# Designing a minibinder for a SPASM domain protein

The target is a 4Fe4S-binding SPASM domain-containing protein from the Sulfolobaceae, a family of archaea.

Target sequence: MDTDILYSRIPIPTNWGEVGLVIAPNGDIYPGSEATSIPLSKLGNIKNDSLVEIWFSNPLLNKIRSLSFLREPCKSCEVKKLCRGGFRFNAYITKNDLFAPDPSCQLVKDYIGKS

The starting minibinder has 63 residues: PERFIDLAQHSPIFLRIRPRRDEKGRPALDVILFENGVELAAVHEVTAEIDGDTIPLRLILQN

Predicted structure:
């Protein structure tokens, strides 16, 4: 299946724990650029914490990588390894919940409408 | 000579990370630093023994 077509059918995946880290001017470390406006996503501070230990052992990063945070309908979704629960910023700004399903996903909207 | 980044004088810095193992099998990172899409530095094989408030940045800026 063409990955461009698949990508257009799902929310933008979160890439936290997959690509890199962001260091804010005060030294705070975040999992992505958009995460700098999400205090709960702070991973540590460069002045006090090891980058290696954060990357490999930080609980938030490992929770995201393992997909253990997923809830229905995402938990049973056939494309969950590609979508990875959608965009964490959308979940945060809309639901005030970093681990909620991404509400921009039509499957999520349909699921919530059935409950 | 070693150089340092003064974080307070920069936009947020993006670290592109490539996880790896050193020759003894210990966790390590290859790291490239970017500011506003411009590469500032690259450091290979950053290990946990090289940590603290300035050590990763010192290593990243090593000429």
């Amino acid at each position: 299946m063409d990955t461009d077509i698949l990508y257009s059918r799902i929310p933008i995946p979160t890439n936290w724990g997959e690509v890199g880290l962001v260091i804010a001017p005060n030294g705070d470390i975040y999992p992505g650029s958009e995460a700098t406006s999400i205090p709960l996503s702070k991973l540590g501070n460069i002045k006090n914490d090891s980058l290696v230990e954060i990357w490999f052992s930080n609980p938030l990063l490992n929770k995201i990588r393992s997909l253990s945070f997923l809830r229905e309908p995402c938990k049973s979704c056939e494309v969950k390894k590609l979508c990875r629960g959608g965009f964490r910023f959308n979940a945060y700004i809309t639901k005030n919940d970093l681990f909620a399903p991404d509400p921009s996903c039509q499957l999520v909207k349909d699921y919530i409408g059935k409950s | 000579p070693e150089r340092f980044i003064d974080l307070a004088q920069h936009s947020p810095i993006f670290l592109r990370i490539r996880p790896r193992r050193d020759e003894k099998g210990r966790p390590a990172l290859d790291v490239i630093l970017f500011e506003n899409g411009v590469e500032l530095a690259a450091v290979h094989e950053v290990t946990a023994e090289i940590d603290g408030d300035t050590i990763p940045l010192r290593l990243i800026l090593q000429n």

The site on the target includes a strand from G20 to A24, with V19, P25, N26 and G27 nearby. Beside it lie loop residues I46 and K47 and a helical patch of L51, V52, W55 and F56.

All structures and outcomes here are computed, with each edit's effect inferred from a modelled interface rather than measured. Every design edits the binder and is compared with the parent sequence, the best one so far.

## Design 1

What does L7F/R16S/L29Y do to the starting sequence?

Prediction: This design is expected to be a much weaker binder. F7 meets target I23 and P25 as leucine did, and position 16 stays marginal. L29, however, lay against target L51, V52, W55 and F56, whereas Y29 reaches only F56. The binder shifts, and its P19 and P27 lose target F56. Tyrosine may fit this patch poorly, though the three edits cannot be separated.

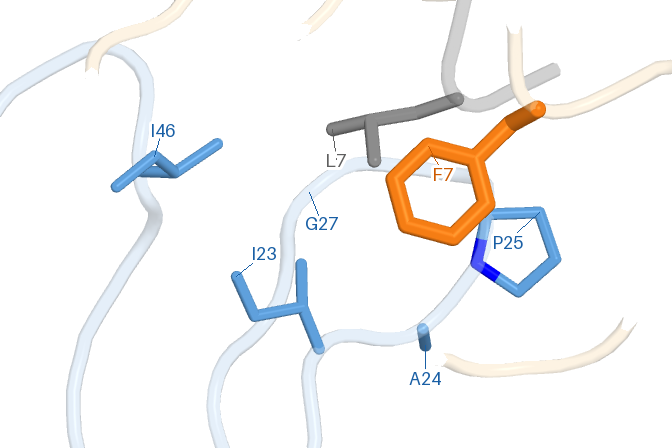
L7F is shown near target I23, A24 and P25, with the old side chain gray, the new one orange and target residues blue. Dashes in these pictures mark polar contacts in a single prediction; the text follows the consensus of the predictions, so the two can differ.

## Design 2

How does the binder fare with A8V/L15E/T47I?

Prediction: The edits are predicted to weaken binding greatly, and no reliable bound arrangement emerges. Binder A8 and T47 only grazed the target, but L15 sat among target L21, I23 and L51. A charged glutamate on that nonpolar surface is a plausible cause, although it is not tested alone.

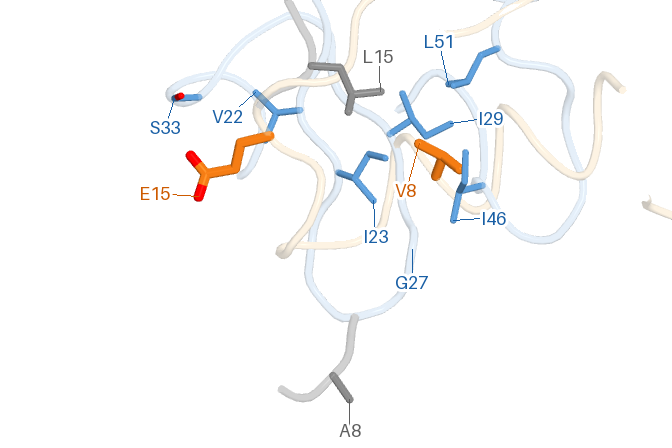
L15E and A8V are shown with the variant laid onto the earlier pose, near target V22, I23, I46 and L51.

## Design 3

What happens with I17T, in the binder's second strand?

Prediction: I17T is predicted to weaken binding. Like isoleucine, threonine makes a backbone hydrogen bond with target V19 and rests against target G20, L21 and W55. It even adds a hydrogen bond to that V19 backbone, while binder L57 and L59 gain contacts with target K47 and I46. These gains apparently do not repay placing a smaller, polar side chain beside leucine and tryptophan.

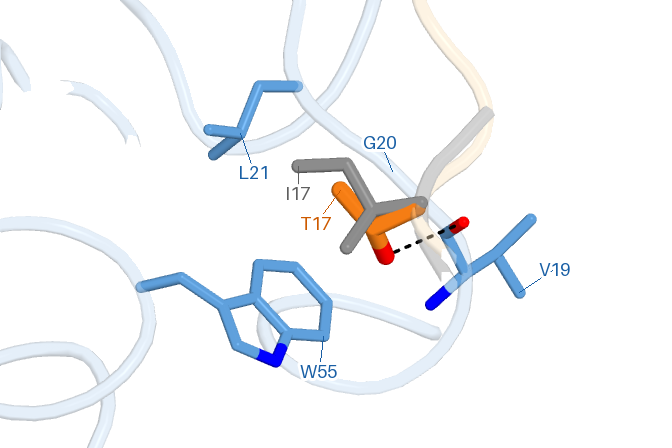
I17T is shown with target V19, G20, L21 and W55.

## Design 4

How does P27V, in the third strand, compare with the parent sequence?

Prediction: The variant is expected to be a far weaker binder. P27 lay against target F56, and with valine the complex cannot be modelled convincingly. Both residues are nonpolar, so proline's ring shape or its restraint on the backbone may be what matters.

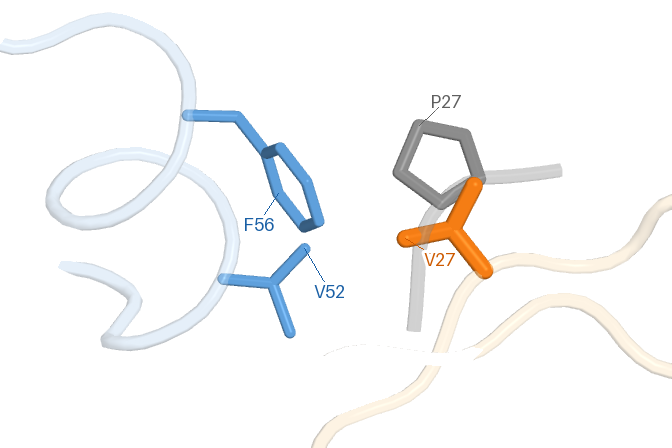
P27V is shown with target V52 and F56.

## Design 5

What follows from L15M?

Prediction: Binding is predicted to stay about the same. Methionine keeps the backbone hydrogen bond to target L21 and covers target L21, I23 and L51, just as leucine did. One nonpolar side chain seems to stand in for another, and the parent sequence is retained.

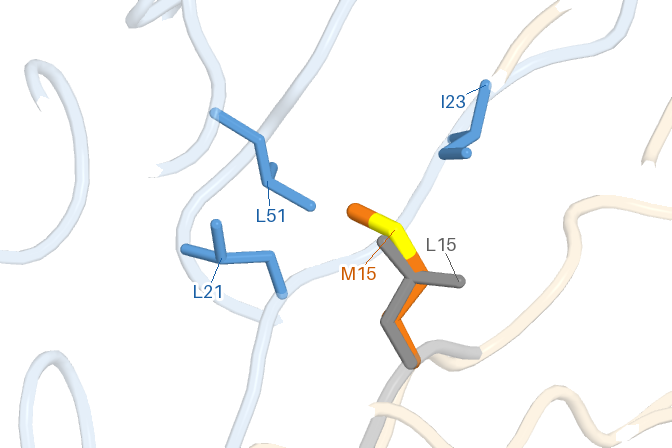
L15M is shown with target L21, I23 and L51.

## Design 6

What is the effect of R16K, one position along?

Prediction: This design is expected to bind about as well as the parent sequence, which stays in place. Arginine and lysine both only brush target V19 and G20. The edit preserves the positive charge and has little contact to disturb.

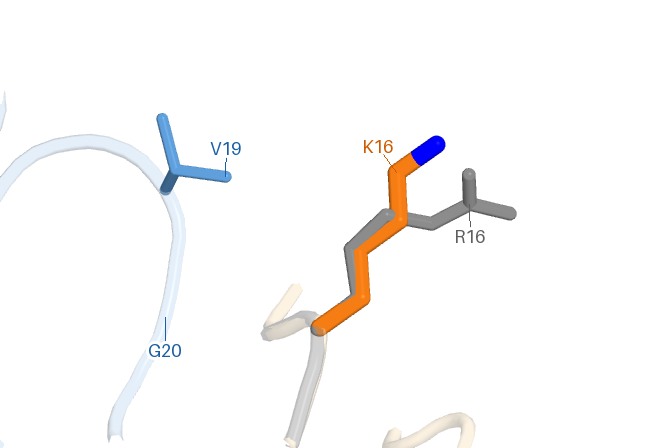
R16K is shown with target V19 and G20.

## Design 7

How does I17R fare?

Prediction: A large weakening of binding is predicted, with no dependable placement on the target. Isoleucine supplied a compact hydrocarbon surface against target G20, L21 and W55, whereas arginine is long and charged. Together with I17T, this suggests that the position needs a nonpolar side chain.

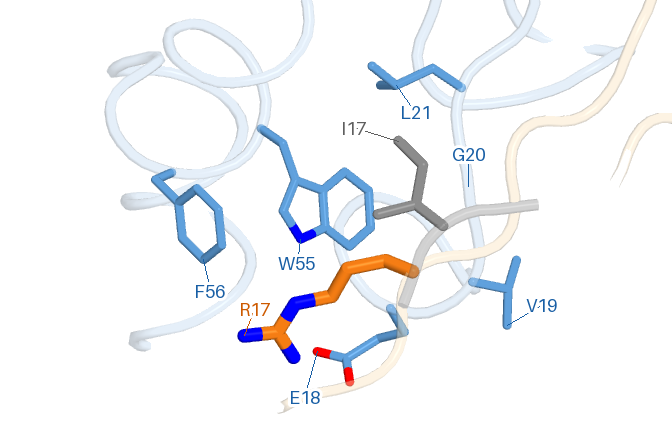
I17R is shown with target V19, G20, L21, W55 and their neighbors.

## Design 8

What does F14W/A48Y/D53R do?

Prediction: The result is expected to be a much weaker binder. Position 14 moves from target G20 to target V19 and V22. Binder A48 loses its contact with target V52 on becoming tyrosine, and R53 lacks the faint touch D53 had on target I46. All three side chains grow without improving the fit, but no single edit can be blamed.

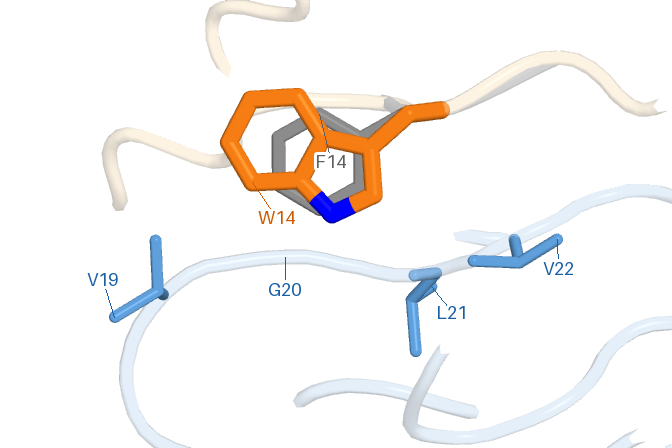
F14W is shown with target V19, G20, L21 and V22.

## Design 9

What comes of S11G, in the loop before the second strand?

Prediction: S11G is predicted to strengthen binding, and this design becomes the parent sequence. Serine had no lasting target contact. Glycine just reaches target P25, while binder P12 stops resting on that residue. The contacts do not explain the gain; glycine's backbone freedom may let the loop settle more comfortably.

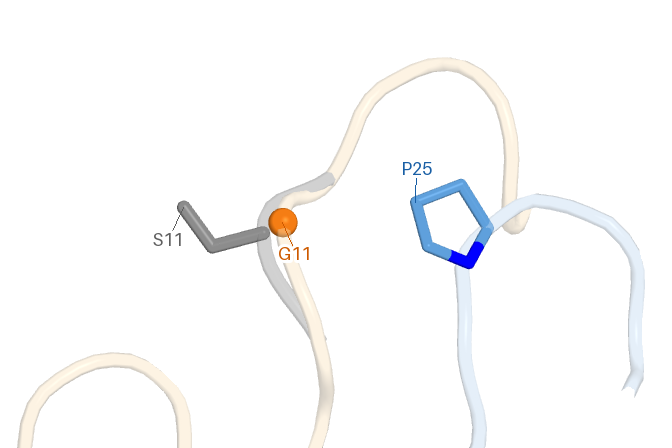
S11G is shown with target P25.

## Design 10

How does the new parent sequence respond to F14K/I17Y/P19W?

Prediction: These edits are predicted to weaken binding sharply, leaving the binder's position uncertain. Binder F14 lay on target G20, I17 on target G20, L21 and W55, and P19 on target F56. Adding a charge and two bulky rings alters all three contact points along one strand, and any of them could be responsible.

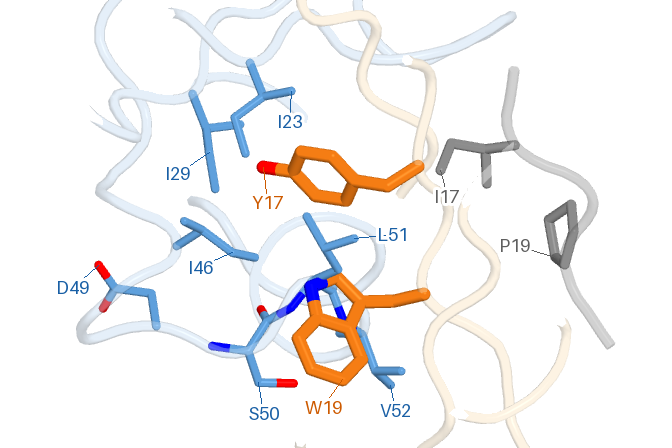
I17Y and P19W are shown with the variant laid onto the earlier pose, near target I23, I46, L51 and V52.

## Design 11

What happens with P56S, in the fifth strand?

Prediction: This design is expected to be a far weaker binder. Neither proline nor serine holds a contact with the target, so the effect appears indirect. Binder L7 loses target I23, and L15 loses its side-chain contacts with target L21 and L51, although P12 regains target P25. Removing proline may change how this version of the binder presents its strands.

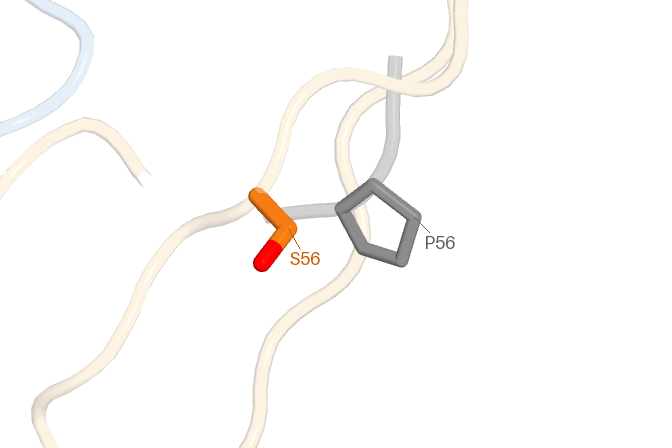
P56S is shown, with no target residue close enough to be drawn.

## Design 12

How does L7Y/A28V/L29D compare?

Prediction: Binding is predicted to weaken greatly, and no credible complex forms in the model. Binder L7 touched target I23, while A28 skimmed target V52 and F56. L29D puts a negative charge where leucine met target L51, V52, W55 and F56. That is a likely mismatch, though the other edits may contribute.

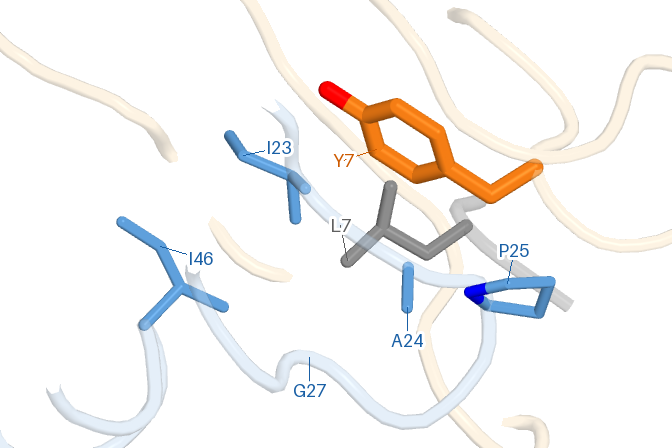
L7Y is shown with target I23, A24, P25, G27 and I46.

## Design 13

What is the effect of L15A?

Prediction: Little change in binding is expected, so the edit is not carried forward here. Alanine gives up leucine's side-chain contacts with target L21, I23 and L51 but keeps the backbone hydrogen bond to L21. Binder F14 also gains target V19. Leucine's bulk therefore seems dispensable while the strands stay paired.

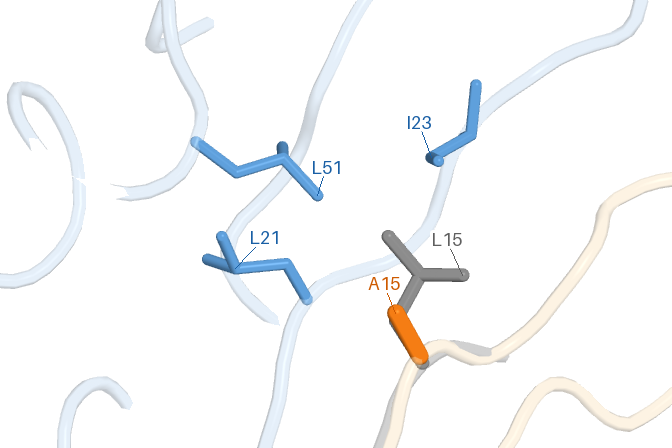
L15A is shown with target L21, I23 and L51.

## Design 14

What does the combination P1Q/L15A/P56S do?

Prediction: This design is expected to be a stronger binder, and all three edits join S11G in the parent sequence. A15 again keeps only its backbone bond to target L21, and binder F14 gains target V19. Positions 1 and 56 have no stable target contact before or after.

The contacts do not explain the improvement. Alone, L15A was neutral and P56S strongly unfavorable, while P1Q has no separate test. The effects of these edits appear to depend on one another.

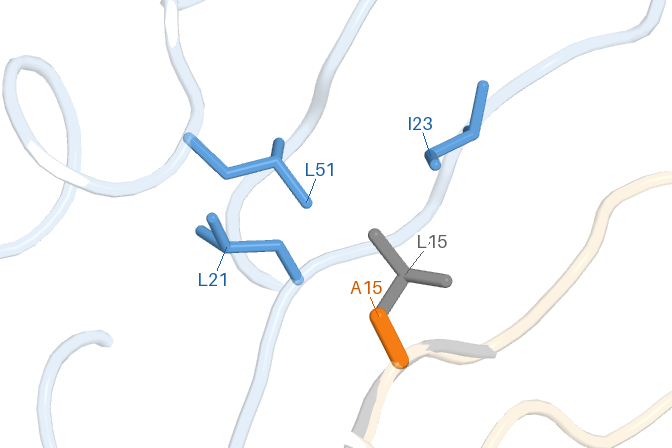
L15A, one of this design's edits, is shown with target L21, I23 and L51.

## Design 15

How does L7Y/F14L/A15M fare on this background?

Prediction: The edits are predicted to weaken binding considerably. Y7 loses leucine's hold on target I23 and P25, and L14 trades target V19 and G20 for glancing contacts with target L21, V22 and S33. M15 keeps the backbone bond and reaches target I23 and L51. Elsewhere, binder P19 gains target W55 and L57 gains target I23, while I55 loses target N26. The detachment at position 7 may matter, but it is not isolated.

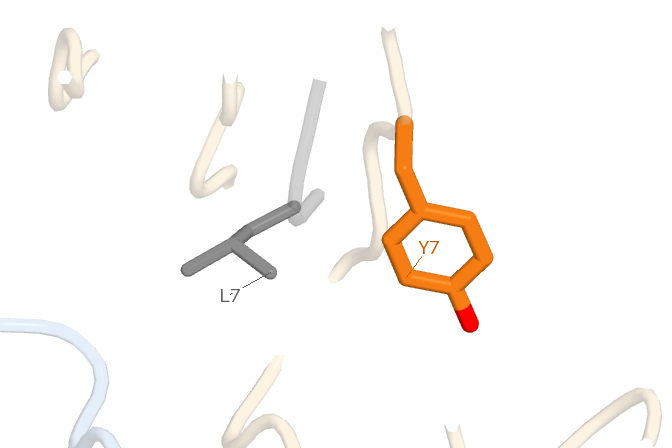
L7Y is shown with the old binder laid onto the new pose, and no target residue is close enough to be drawn.

## Design 16

What follows from A15Q?

Prediction: The variant is expected to be a much weaker binder, with no trustworthy binding arrangement. Alanine paired with target L21 through its backbone, and glutamine would bring a polar amide toward target L21, I23 and L51. Since leucine and methionine were tolerated earlier, polarity is a likelier problem than size.

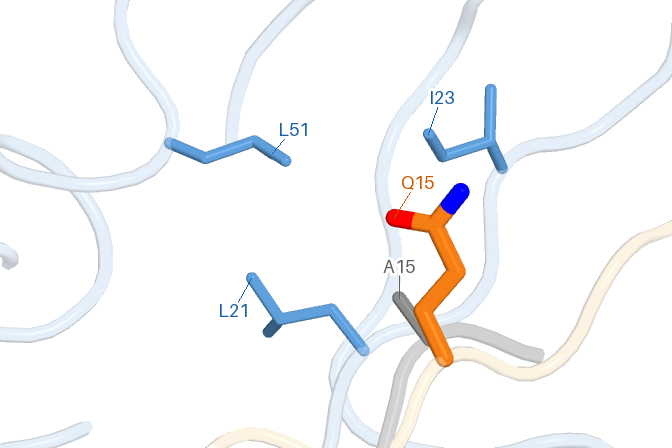
A15Q is shown with target L21, I23 and L51.

## Design 17

What does L7W do by itself?

Prediction: L7W is predicted to weaken binding by a wide margin. Tryptophan keeps target I23 and P25, adds A24, and hydrogen bonds to the backbone of A24 and P25. Binder F14 gains target L21, while I55 loses target N26. These mostly added contacts do not explain the outcome, though fitting the large ring may strain the surrounding interface.

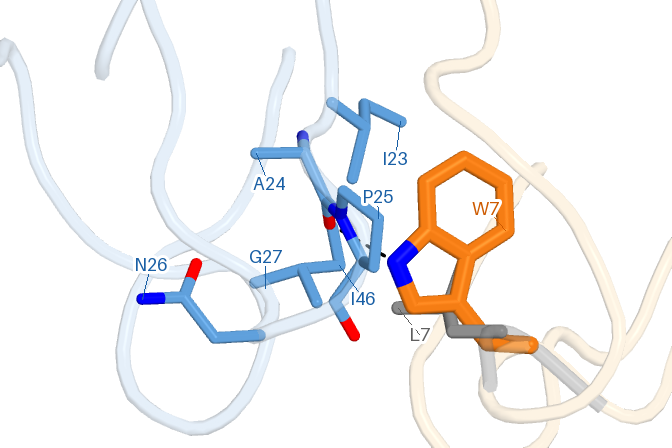
L7W is shown with target I23, A24, P25, N26, G27 and I46.

## Design 18

How does A15L/E49V/I50V compare?

Prediction: Binding is expected to be essentially unchanged, and the parent sequence stays. L15 restores contacts with target L21, I23 and L51, and binder L57 gains target I23. Position 49 remains out of steady contact, while V50 meets target K47 as isoleucine did. Again, more nonpolar contact at position 15 comes with no clear benefit.

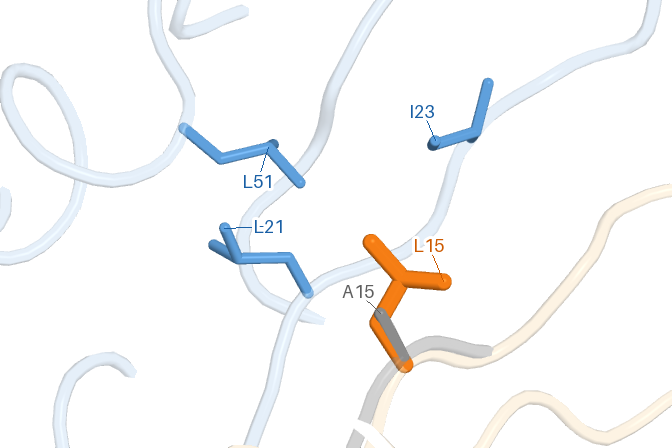
A15L is shown with target L21, I23 and L51.

## Design 19

What happens with F14L alone?

Prediction: The edit is predicted to leave binding about the same, and it is not kept. Leucine gives up phenylalanine's contacts with target V19 and G20 and only skims target L21 and V22, while binder I55 loses target N26. Neither the aromatic ring nor the N26 contact seems essential. This also suggests that F14L alone does not account for design 15.

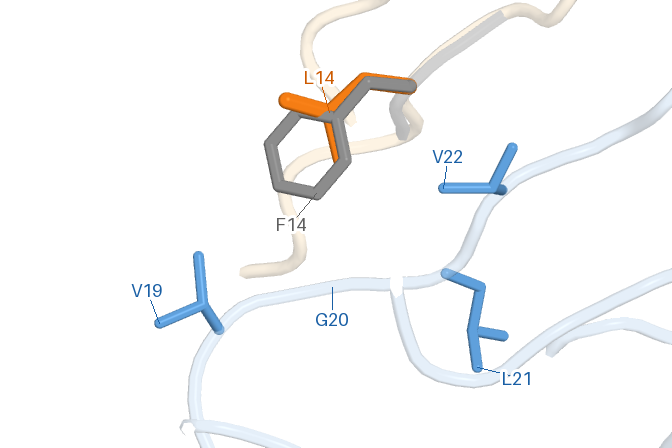
F14L is shown with target V19, G20, L21 and V22.

## The resulting binder

The best overall is design 14, which carries P1Q/S11G/L15A/P56S. It is expected to be a much stronger binder than the starting sequence, and its interface is modelled with confidence.

Final sequence: QERFIDLAQHGPIFARIRPRRDEKGRPALDVILFENGVELAAVHEVTAEIDGDTISLRLILQN

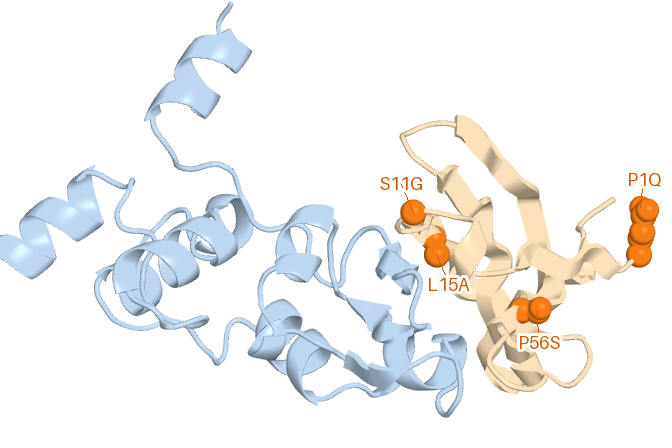
The final complex is shown with the target pale blue, the binder pale orange and the side chains that differ from the start as orange spheres.

## What this target wants

The predictions favor a binder strand paired with the target's, with backbone hydrogen bonds from binder I13, A15 and I17 to target I23, L21 and V19, respectively. Position 17 does best with nonpolar isoleucine against target L21 and W55. Position 15 accepts alanine, leucine or methionine, and position 14 accepts phenylalanine or leucine.

They also favor nonpolar cover for the target's helical patch, with binder L29 across L51, V52, W55 and F56, and binder P19 and P27 against F56. Of these three, only P27 is tested alone. Binder L7 suits target I23 and P25, with glycine preferred to serine at nearby position 11. Binder V46 meets target L51, and binder A48, I50, I55 and L57 complete the interface around target N26, I46 and K47.

The predictions argue against polar or charged side chains at positions 15 and 17, valine at 27 and aromatic rings at 7, where the direct evidence comes from tryptophan. Replacing L29 also looks risky. Extra contacts alone do not promise stronger predicted binding, and P56S is favored only in the company of P1Q and L15A.